# A minibinder against an archaeal RelE/StbE toxin

The surface covered by this binder consisted of a strand near the target's N-terminus and the helices beside it. The strand offered backbone hydrogen bonds, while the surrounding face mixed hydrophobic side chains with polar and charged ones. The target was an archaeal mRNA interferase toxin of the RelE/StbE family, from a type II toxin-antitoxin system, and the sequence may represent one domain of it.

Target sequence: MDAEFKIILSNKFDKTFSQLDRVSQKRIVERLKDLSKNPKSGKPLKGRFKGIRSLRVGKYRILYDIQEDHLIIVVIAMGHRKRVYD

Starting minibinder, 91 residues: MPPFDSEEVARKAIRGEPLRIRVDPGDRRARRALARLARRLLRRARRRARRNPRAARRLARLARAIRTLLAFGWGEVEQRDGGLLLSPPRQ

Backbone model:
Amino acid sequence: MDAEFKIILSNKFDKTFSQLDRVSQKRIVERLKDLSKNPKSGKPLKGRFKGIRSLRVGKYRILYDIQEDHLIIVVIAMGHRKRVYD
Amino acid sequence: MPPFDSEEVARKAIRGEPLRIRVDPGDRRARRALARLARRLLRRARRRARRNPRAARRLARLARAIRTLLAFGWGEVEQRDGGLLLSPPRQ
């Protein structure tokens, strides 16, 4: 049995998420639930964002961090490509 | 076994106190009750938006947390200063 990670949604993520249409919300939720079971499925980032991973969901990117010792995924932000890296 | 006291939940939200909402993901009646609670919290938020915008924002934030829990189909959300903590169903 694979351990499922808990998910922390930052206030920044939650604000953006709450403004999305229902179809986008469902799609993102499905991907985050998959991420909970397979945290490393997102793309690792390099340079100044080293240690952070990116998950693409349609036209959005979700930035997250894995706290493996605590079985927690911290979802930092979401948005369109370049802006989500702010 | 009431899942929540809606007046107490609203008071805690307005005060900015940490809130934990638990539900059995398979309990359709409880999930419908949470959906109704979220709608009531949004109505309260709209009624207070002009007179007490802080309270309105906090009520709306809790309604969003409940809707997020329902969208995940999981068993628990905890609202905290830094965000929402969602826990998978217990095994």
């Amino acid at each position: 049995m694979d351990a499922e990670f808990k998910i922390i949604l930052s206030n920044k993520f939650d604000k953006t998420f709450s403004q999305l249409d229902r179809v986008s919300q469902k799609r993102i939720v499905e991907r985050l639930k998959d991420l909970s079971k397979n945290p490393k499925s997102g793309k690792p980032l390099k340079g100044r964002f080293k240690g952070i991973r990116s998950l693409r969901v349609g036209k959005y990117r979700i930035l997250y961090d894995i706290q493996e010792d605590h079985l927690i995924i911290v979802v930092i932000a979401m948005g369109h490509r370049k802006r989500v890296y702010d | 076994m009431p899942p929540f006291d809606s007046e107490e939940v609203a008071r805690k939200a307005i005060r900015g106190e940490p809130l934990r909402i638990r539900v059995d993901p398979g309990d359709r009646r409880a999930r419908r009750a949470l959906a109704r609670l979220a709608r009531r919290l949004l109505r309260r938020a709209r009624r207070r938006a002009r007179r007490n915008p802080r309270a309105a924002r906090r009520l709306a934030r809790l309604a969003r947390a409940i809707r997020t829990l329902l969208a995940f189909g999981w068993g628990e959300v905890e609202q905290r200063d830094g965000g929402l903590l969602l826990s998978p169903p217990r095994q």

All structures and binding outcomes here were predictions, with no affinity measurements behind them.

In the starting model, the binder's third strand paired with target Ile7 and Leu9, and its third helix lay across the target's helices. Each step was made on the baseline, the best design up to that point, and compared with it.

## Step 1. Positions 74 and 82

The binder received glutamine in place of Trp74 and threonine in place of Gly82. Trp74 had rested against target Ile7, Lys33 and Ser36, and Gly82 had shared a backbone hydrogen bond with target Asn11. The calculation strongly disfavored the pair and could not place the variant reliably. Losing the broad indole surface was a plausible cause, though the substitutions were not separated.

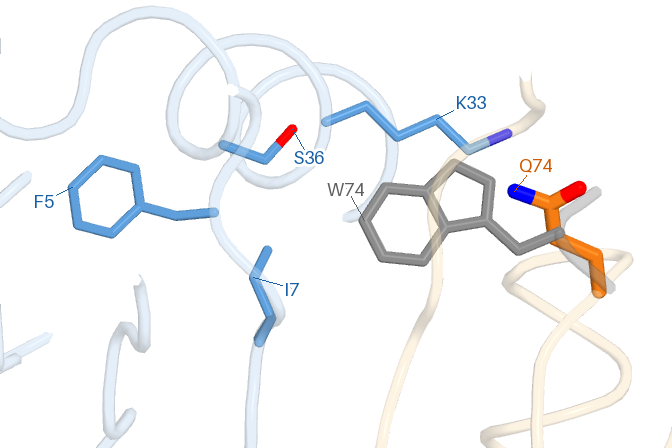
Glutamine in place of Trp74 near target Ile7, Lys33 and Ser36, with the old side chain gray, the new one orange and target residues blue. Only one of the repeated predictions is pictured each time, with dashes for its possible hydrogen bonds; the text follows the consensus of the predictions, so the two can differ.

## Step 2. Positions 64 and 85

Lysine went in place of Arg64, which had touched target Ser18, and aspartate in place of Leu85, which had lain against target Lys6 and Ile8. Binding was predicted to be far weaker, and the binder's position became uncertain. A carboxylate beside hydrophobic Ile8 may have been costly, but lysine could have contributed too.

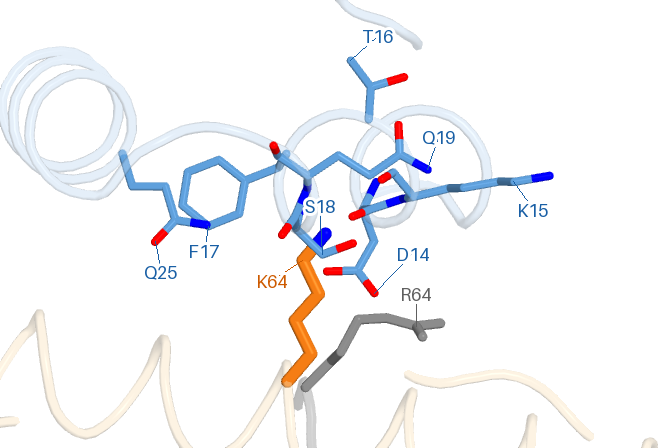
Lysine in place of Arg64, overlaid on the earlier pose near target Asp14, Phe17 and Ser18.

## Step 3. Position 83

This step put serine in place of Gly83, a strand residue whose backbone had hydrogen-bonded to target Asn11. The modelled interaction got much weaker. Serine only grazed target Ile8 and Leu9. Binder Asp81 also lost its bond to Asn11, although binder Arg64 gained one. Even a small side chain may have disturbed the strand's fit here.

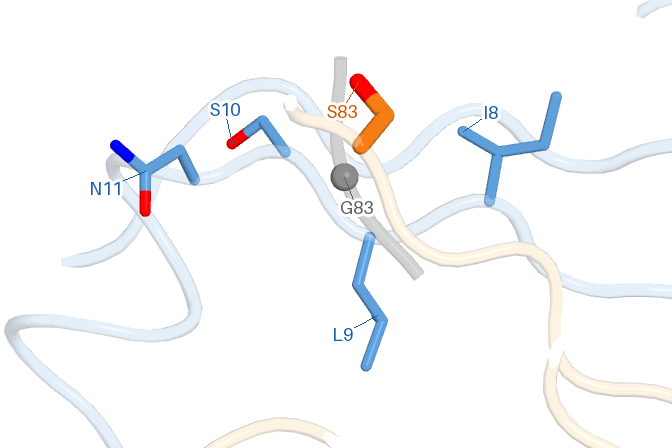
Serine in place of Gly83 beside target Ile8, Leu9, Ser10 and Asn11.

## Step 4. Positions 58 and 84

Glutamate in place of Arg58 came with tyrosine in place of Leu84. Arg58, in the third helix, had made no lasting target contact, while Leu84 had paired its backbone with target Leu9. The calculation favored the combination, which became the baseline. Tyr84 kept the pairing, Glu58 found no steady partner, and binder Asp81 lost its bond to target Asn11. These contacts did not explain the gain.

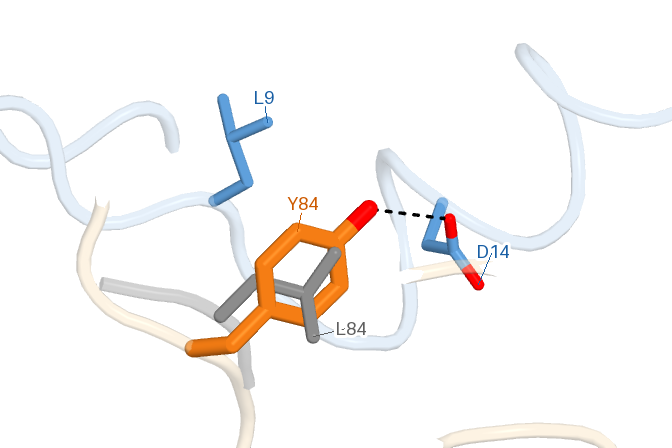
Tyrosine in place of Leu84 near target Leu9 and Asp14.

## Step 5. Position 86

Arginine was tried in place of Leu86, which had paired its backbone with target Ile7 and leaned on target Leu9. It was predicted to impair binding severely. No dependable arrangement of the complex emerged, probably because a long, charged side chain suited this hydrophobic site poorly.

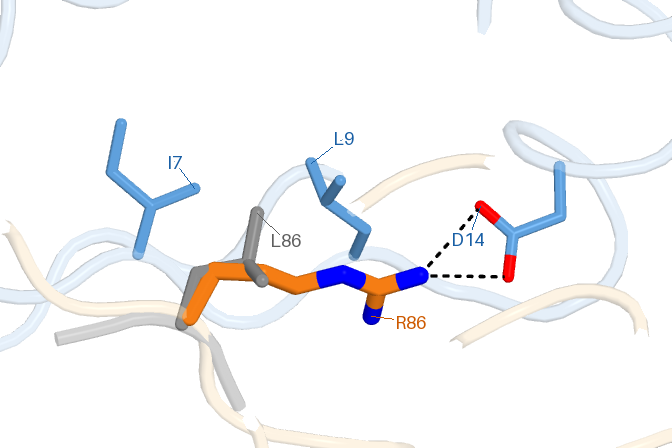
Arginine in place of Leu86 near target Ile7, Leu9 and Asp14.

## Step 6. Positions 82 and 83

The variant carried alanine in place of Gly82 and tyrosine in place of Gly83. Gly82 had bonded to the backbone of target Asn11, and Gly83 had lightly brushed target Leu9, Ser10 and Asn11. The calculation heavily disfavored the pair and left the binding mode unresolved. Given step 3, crowding at position 83 seemed likely, although alanine's share was unknown.

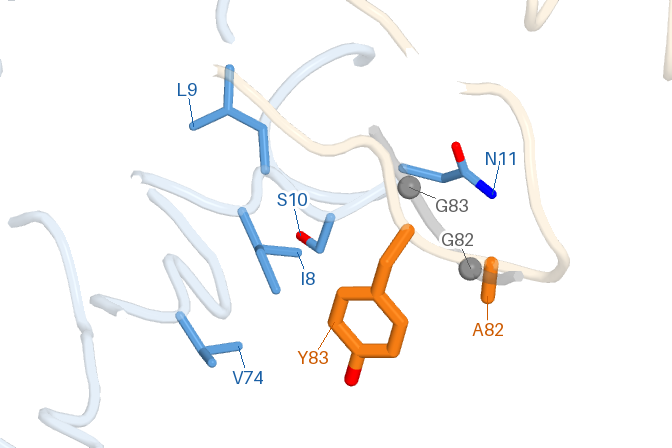
Tyrosine in place of Gly83 and alanine in place of Gly82 near target Ile8 through Asn11 and Val74.

## Step 7. Position 86

Phenylalanine went in place of Leu86, the strand partner of target Ile7 and Leu9. The variant was predicted to bind far more weakly. Both local contacts survived, but binder Phe72 no longer lay against target Lys33. Together with the arginine result, this suggested that the site needed leucine's size and shape as well as its hydrophobicity.

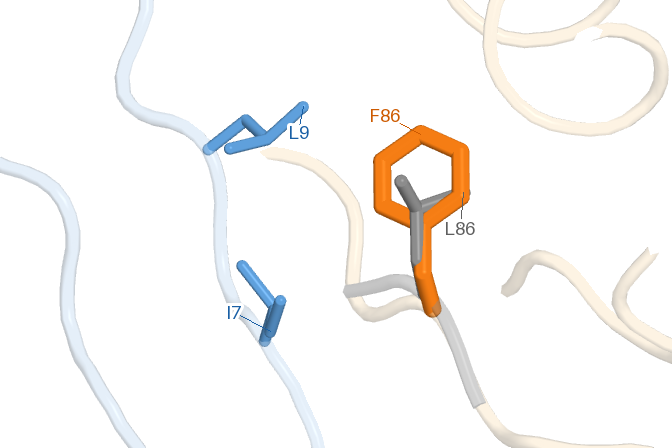
Phenylalanine in place of Leu86 beside target Ile7 and Leu9.

## Step 8. Position 72

The third helix received tyrosine in place of Phe72, which had contacted target Ile7, Val29, Leu32 and Lys33 and bonded to Lys33 through its own backbone. The modelled interaction got stronger, and Tyr72 joined the baseline. It kept those contacts except Leu32 and added hydrogen bonds to the backbone of target Val29 and Lys33. Binder Arg61 formed a salt bridge with target Asp14 and binder Arg64 reached target Phe17, while binder Trp74 left Lys33. The hydroxyl probably helped by engaging polar backbone atoms beside the hydrophobic patch.

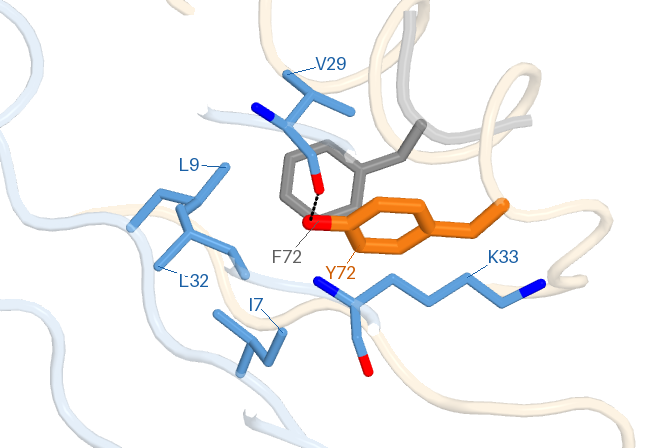
Tyrosine in place of Phe72 among target Ile7, Val29, Leu32 and Lys33.

## Step 9. Position 71

Leucine was placed in the third helix in place of Ala71, which had only skimmed target Val29. Predicted binding fell sharply, and the variant could not be positioned with confidence. Leucine's branched shape may have fitted poorly, but no contacts were available to confirm this.

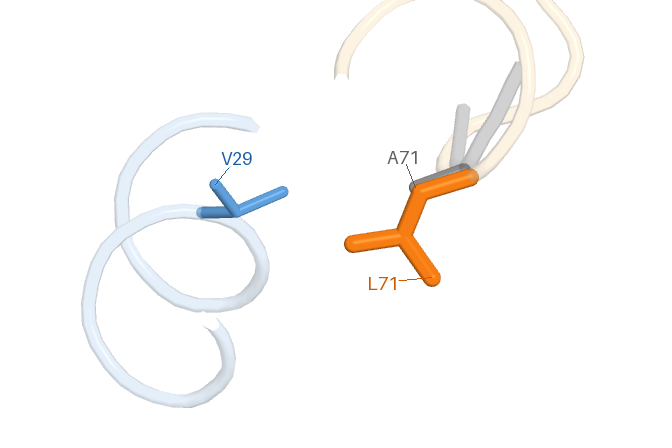
Leucine in place of Ala71, overlaid on the earlier pose beside target Val29.

## Step 10. Positions 64 and 85

Valine in place of Arg64 accompanied proline in place of Leu85. Arg64 had formed a salt bridge with target Asp14 and touched target Phe17 and Ser18, while Leu85 had covered target Lys6 and Ile8. This variant was strongly disfavored by the calculation, with no trustworthy model of the complex. Either substitution could have been responsible, since valine cannot form a salt bridge and proline tends to disrupt strands.

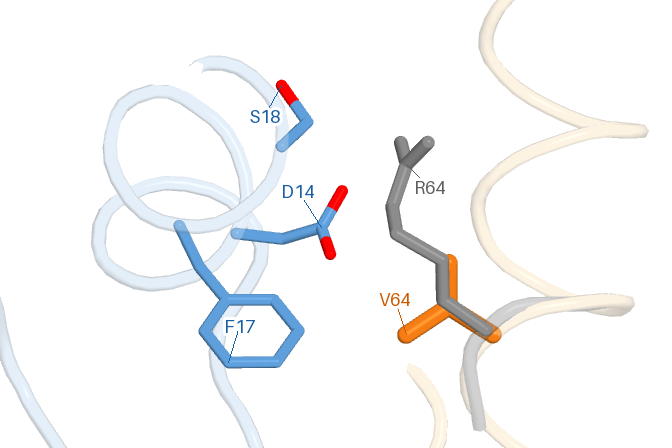
Valine in place of Arg64, overlaid on the earlier pose near target Asp14, Phe17 and Ser18.

## Step 11. Position 74

Methionine stood in place of Trp74, the loop residue then touching target Glu4, Ile7 and Ser36. The modelled interaction weakened greatly, and no settled binding mode remained. A flexible hydrophobic chain apparently could not replace the large, flat indole.

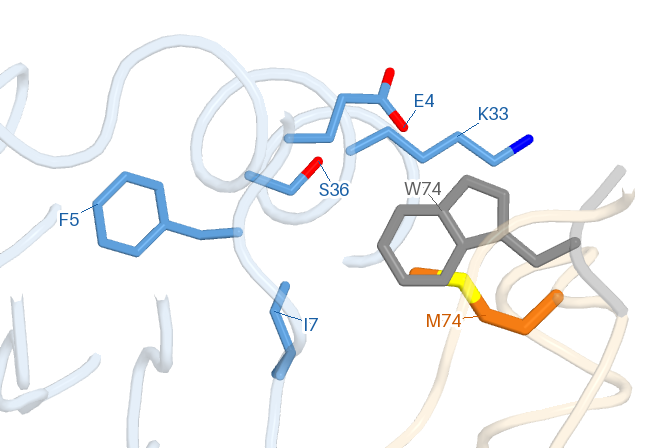
Methionine in place of Trp74 near target Glu4, Ile7 and Ser36.

## Step 12. Positions 42 and 72

This step combined alanine in place of Leu42 with leucine in place of Tyr72. Leu42, in the second helix, had lacked any steady target contact. Tyr72 had touched target Ile7, Val29 and Lys33 and hydrogen-bonded to the latter two. The pair was predicted to improve binding, and both were carried forward.

Leu72 stayed against Val29 and Lys33 and kept its backbone bond to Lys33, while Ala42 made no regular contact. Binder Pro88 gained target Phe5, and binder Arg61 lost target Asp14. The hydroxyl's bonds thus seemed dispensable, but the gain could have come from leucine's fit, altered packing within the binder, or both.

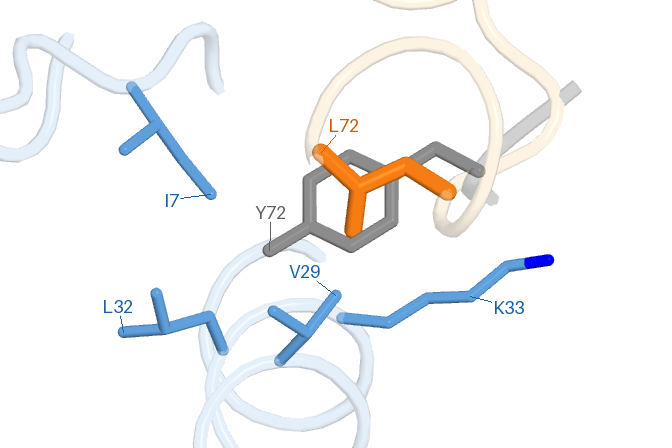
Leucine in place of Tyr72 among target Ile7, Val29, Leu32 and Lys33.

## Step 13. Position 72

Isoleucine was tried in place of Leu72, which had sat against target Val29 and Lys33. The variant was predicted to bind more weakly. Its local contacts were unchanged, though binder Pro88 lost target Phe5. Branching next to the backbone may have suited the helix less well.

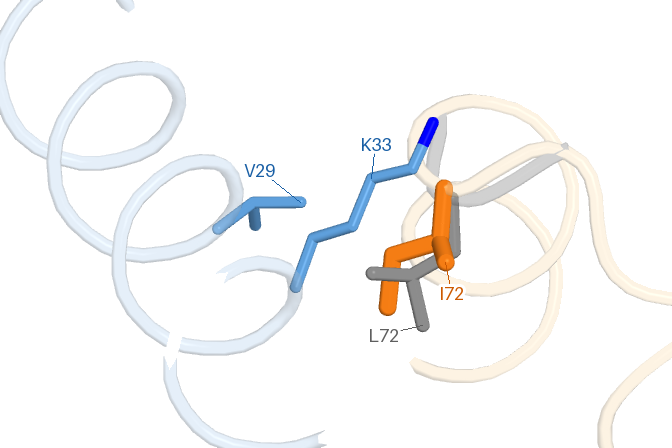
Isoleucine in place of Leu72 beside target Val29 and Lys33.

## Step 14. Positions 72 and 84

Phenylalanine went in place of both Leu72, the neighbor of target Val29 and Lys33, and Tyr84, the backbone partner of target Leu9. The calculation disfavored this by a wide margin. Phe72 added target Ile7 and Leu32, and Phe84 settled against target Leu9 and Asp14, but binder Arg61 and Arg64 lost their packing with target Asn11 and Ser18, respectively. The extra contacts may have come at the cost of shifting the helix, though neither substitution was isolated.

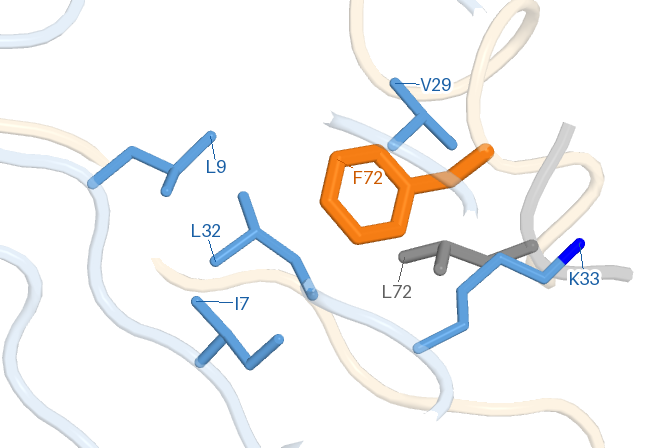
Phenylalanine in place of Leu72 among target Ile7, Val29, Leu32 and Lys33.

## Step 15. Positions 74 and 85

The binder took phenylalanine in place of Trp74, which had touched target Ile7 and Ser36, and tyrosine in place of Leu85, which had touched target Lys6 and Ile8. Much weaker binding was predicted. Phe74 reached only Ile7, Tyr85 kept both neighbors, and binder Gly82 lost its backbone bond to target Asn11. The smaller ring at 74 or a displaced strand may have outweighed new contacts from the binder's helix to target Asp14 and Leu32.

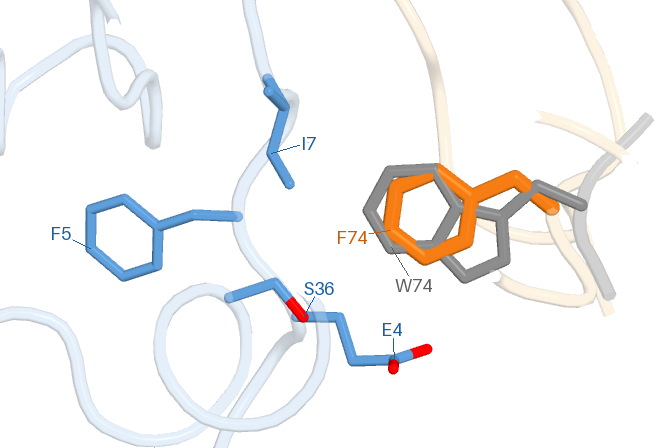
Phenylalanine in place of Trp74 near target Glu4, Phe5, Ile7 and Ser36.

## Step 16. Positions 61 and 71

Glutamine in place of Arg61 came with methionine in place of Ala71. Arg61 had rested on target Asn11, and Ala71 had scarcely reached target Val29. Predicted binding was essentially unchanged, so the baseline stayed. Gln61 hydrogen-bonded to Asn11 and touched target Asp14, while Met71 lay along target Lys26 and Val29. Unbranched methionine may have adapted where leucine had not, although opposing effects could also have cancelled.

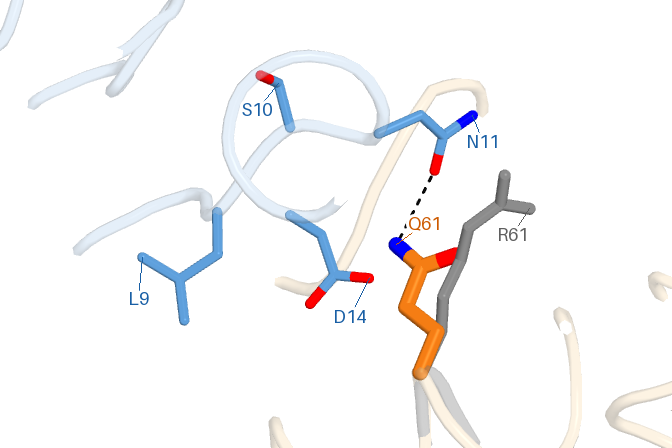
Glutamine in place of Arg61 near target Asn11 and Asp14.

## Step 17. Position 64

Tyrosine went in place of Arg64, which had formed a salt bridge with target Asp14 and touched target Ser18. The modelled interaction became far weaker. Tyr64 retained only Ser18. Binder Thr68 lost target Val29 and binder Gly82 lost its bond to target Asn11, although other contacts appeared, including binder Leu85 against target Ile72. Removing the positive charge opposite Asp14 was the likeliest cause.

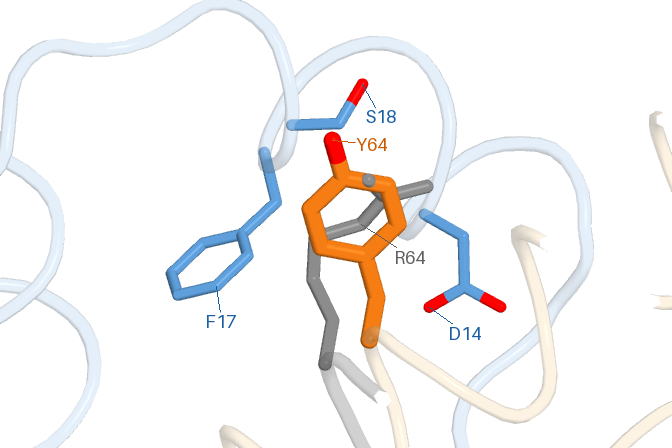
Tyrosine in place of Arg64 near target Asp14, Phe17 and Ser18.

## Step 18. Position 88

Alanine was put in place of Pro88, a loop residue nestled against target Glu4, Phe5 and Lys6. This was predicted to impair binding greatly. Alanine made only glancing contact with Glu4, suggesting that proline's ring had supplied both contact surface and rigidity at the strand's end.

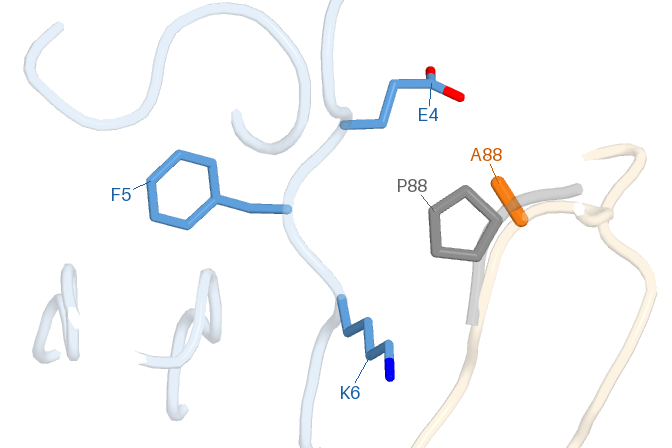
Alanine in place of Pro88 beside target Glu4, Phe5 and Lys6.

## Step 19. Position 82

Leucine went in place of Gly82, the backbone partner of target Asn11. The calculation showed no clear preference, and the baseline was retained. The backbone bond persisted, so this loop position apparently had room for a side chain. Binder Arg61 gained a hydrogen bond to Asn11 and a salt bridge with target Asp14, without a net predicted benefit.

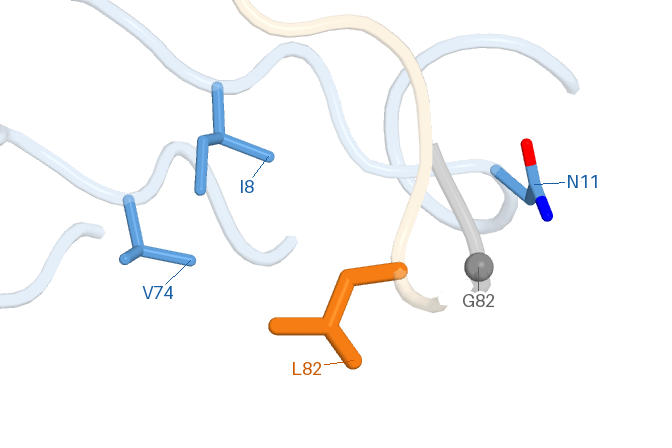
Leucine in place of Gly82 near target Ile8, Asn11 and Val74.

## The best design and the target's preferences

The design from step 12 ranked highest. It carried alanine in place of Leu42, glutamate in place of Arg58, leucine in place of Phe72 and tyrosine in place of Leu84. Its interface was modelled with confidence, and it was predicted to bind far more tightly than the start.

Final sequence: MPPFDSEEVARKAIRGEPLRIRVDPGDRRARRALARLARRLARRARRRARRNPRAARELARLARAIRTLLALGWGEVEQRDGGYLLSPPRQ

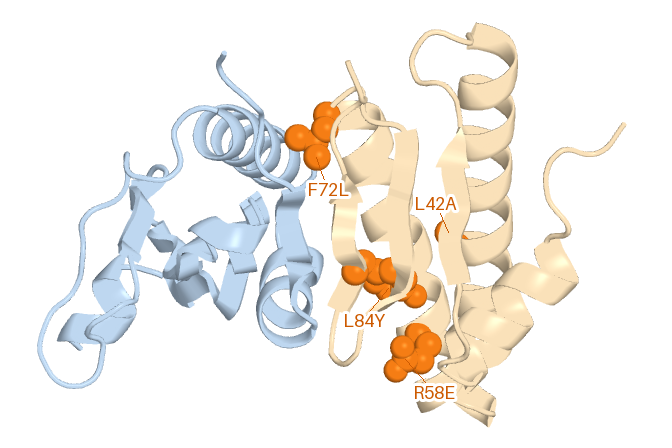
The whole final complex, with the target pale blue, the binder pale orange and side chains that differ from the start as orange spheres.

The predictions favored a binder whose backbone at positions 82, 84 and 86 paired with target Asn11, Leu9 and Ile7. Along that stretch they preferred glycine at 83, leucine at 86 and proline at 88. The best design also had Tyr84 and a hydrophobic Leu85, though these positions were only ever changed alongside others.

Over the target's helices, the predictions favored a positive Arg64 opposite target Asp14, a broad Trp74 against target Ile7 and Ser36, and a hydrophobic side chain at 72 against target Val29 and Lys33. At 72, tyrosine outranked phenylalanine, and leucine accompanied by Ala42 did best.

They argued against adding a side chain at 83, charge or an aromatic ring at 86, smaller residues at 74 or 88, leucine at 71, isoleucine at 72 and loss of the arginine at 64. Additional contacts alone were a poor guide to predicted affinity.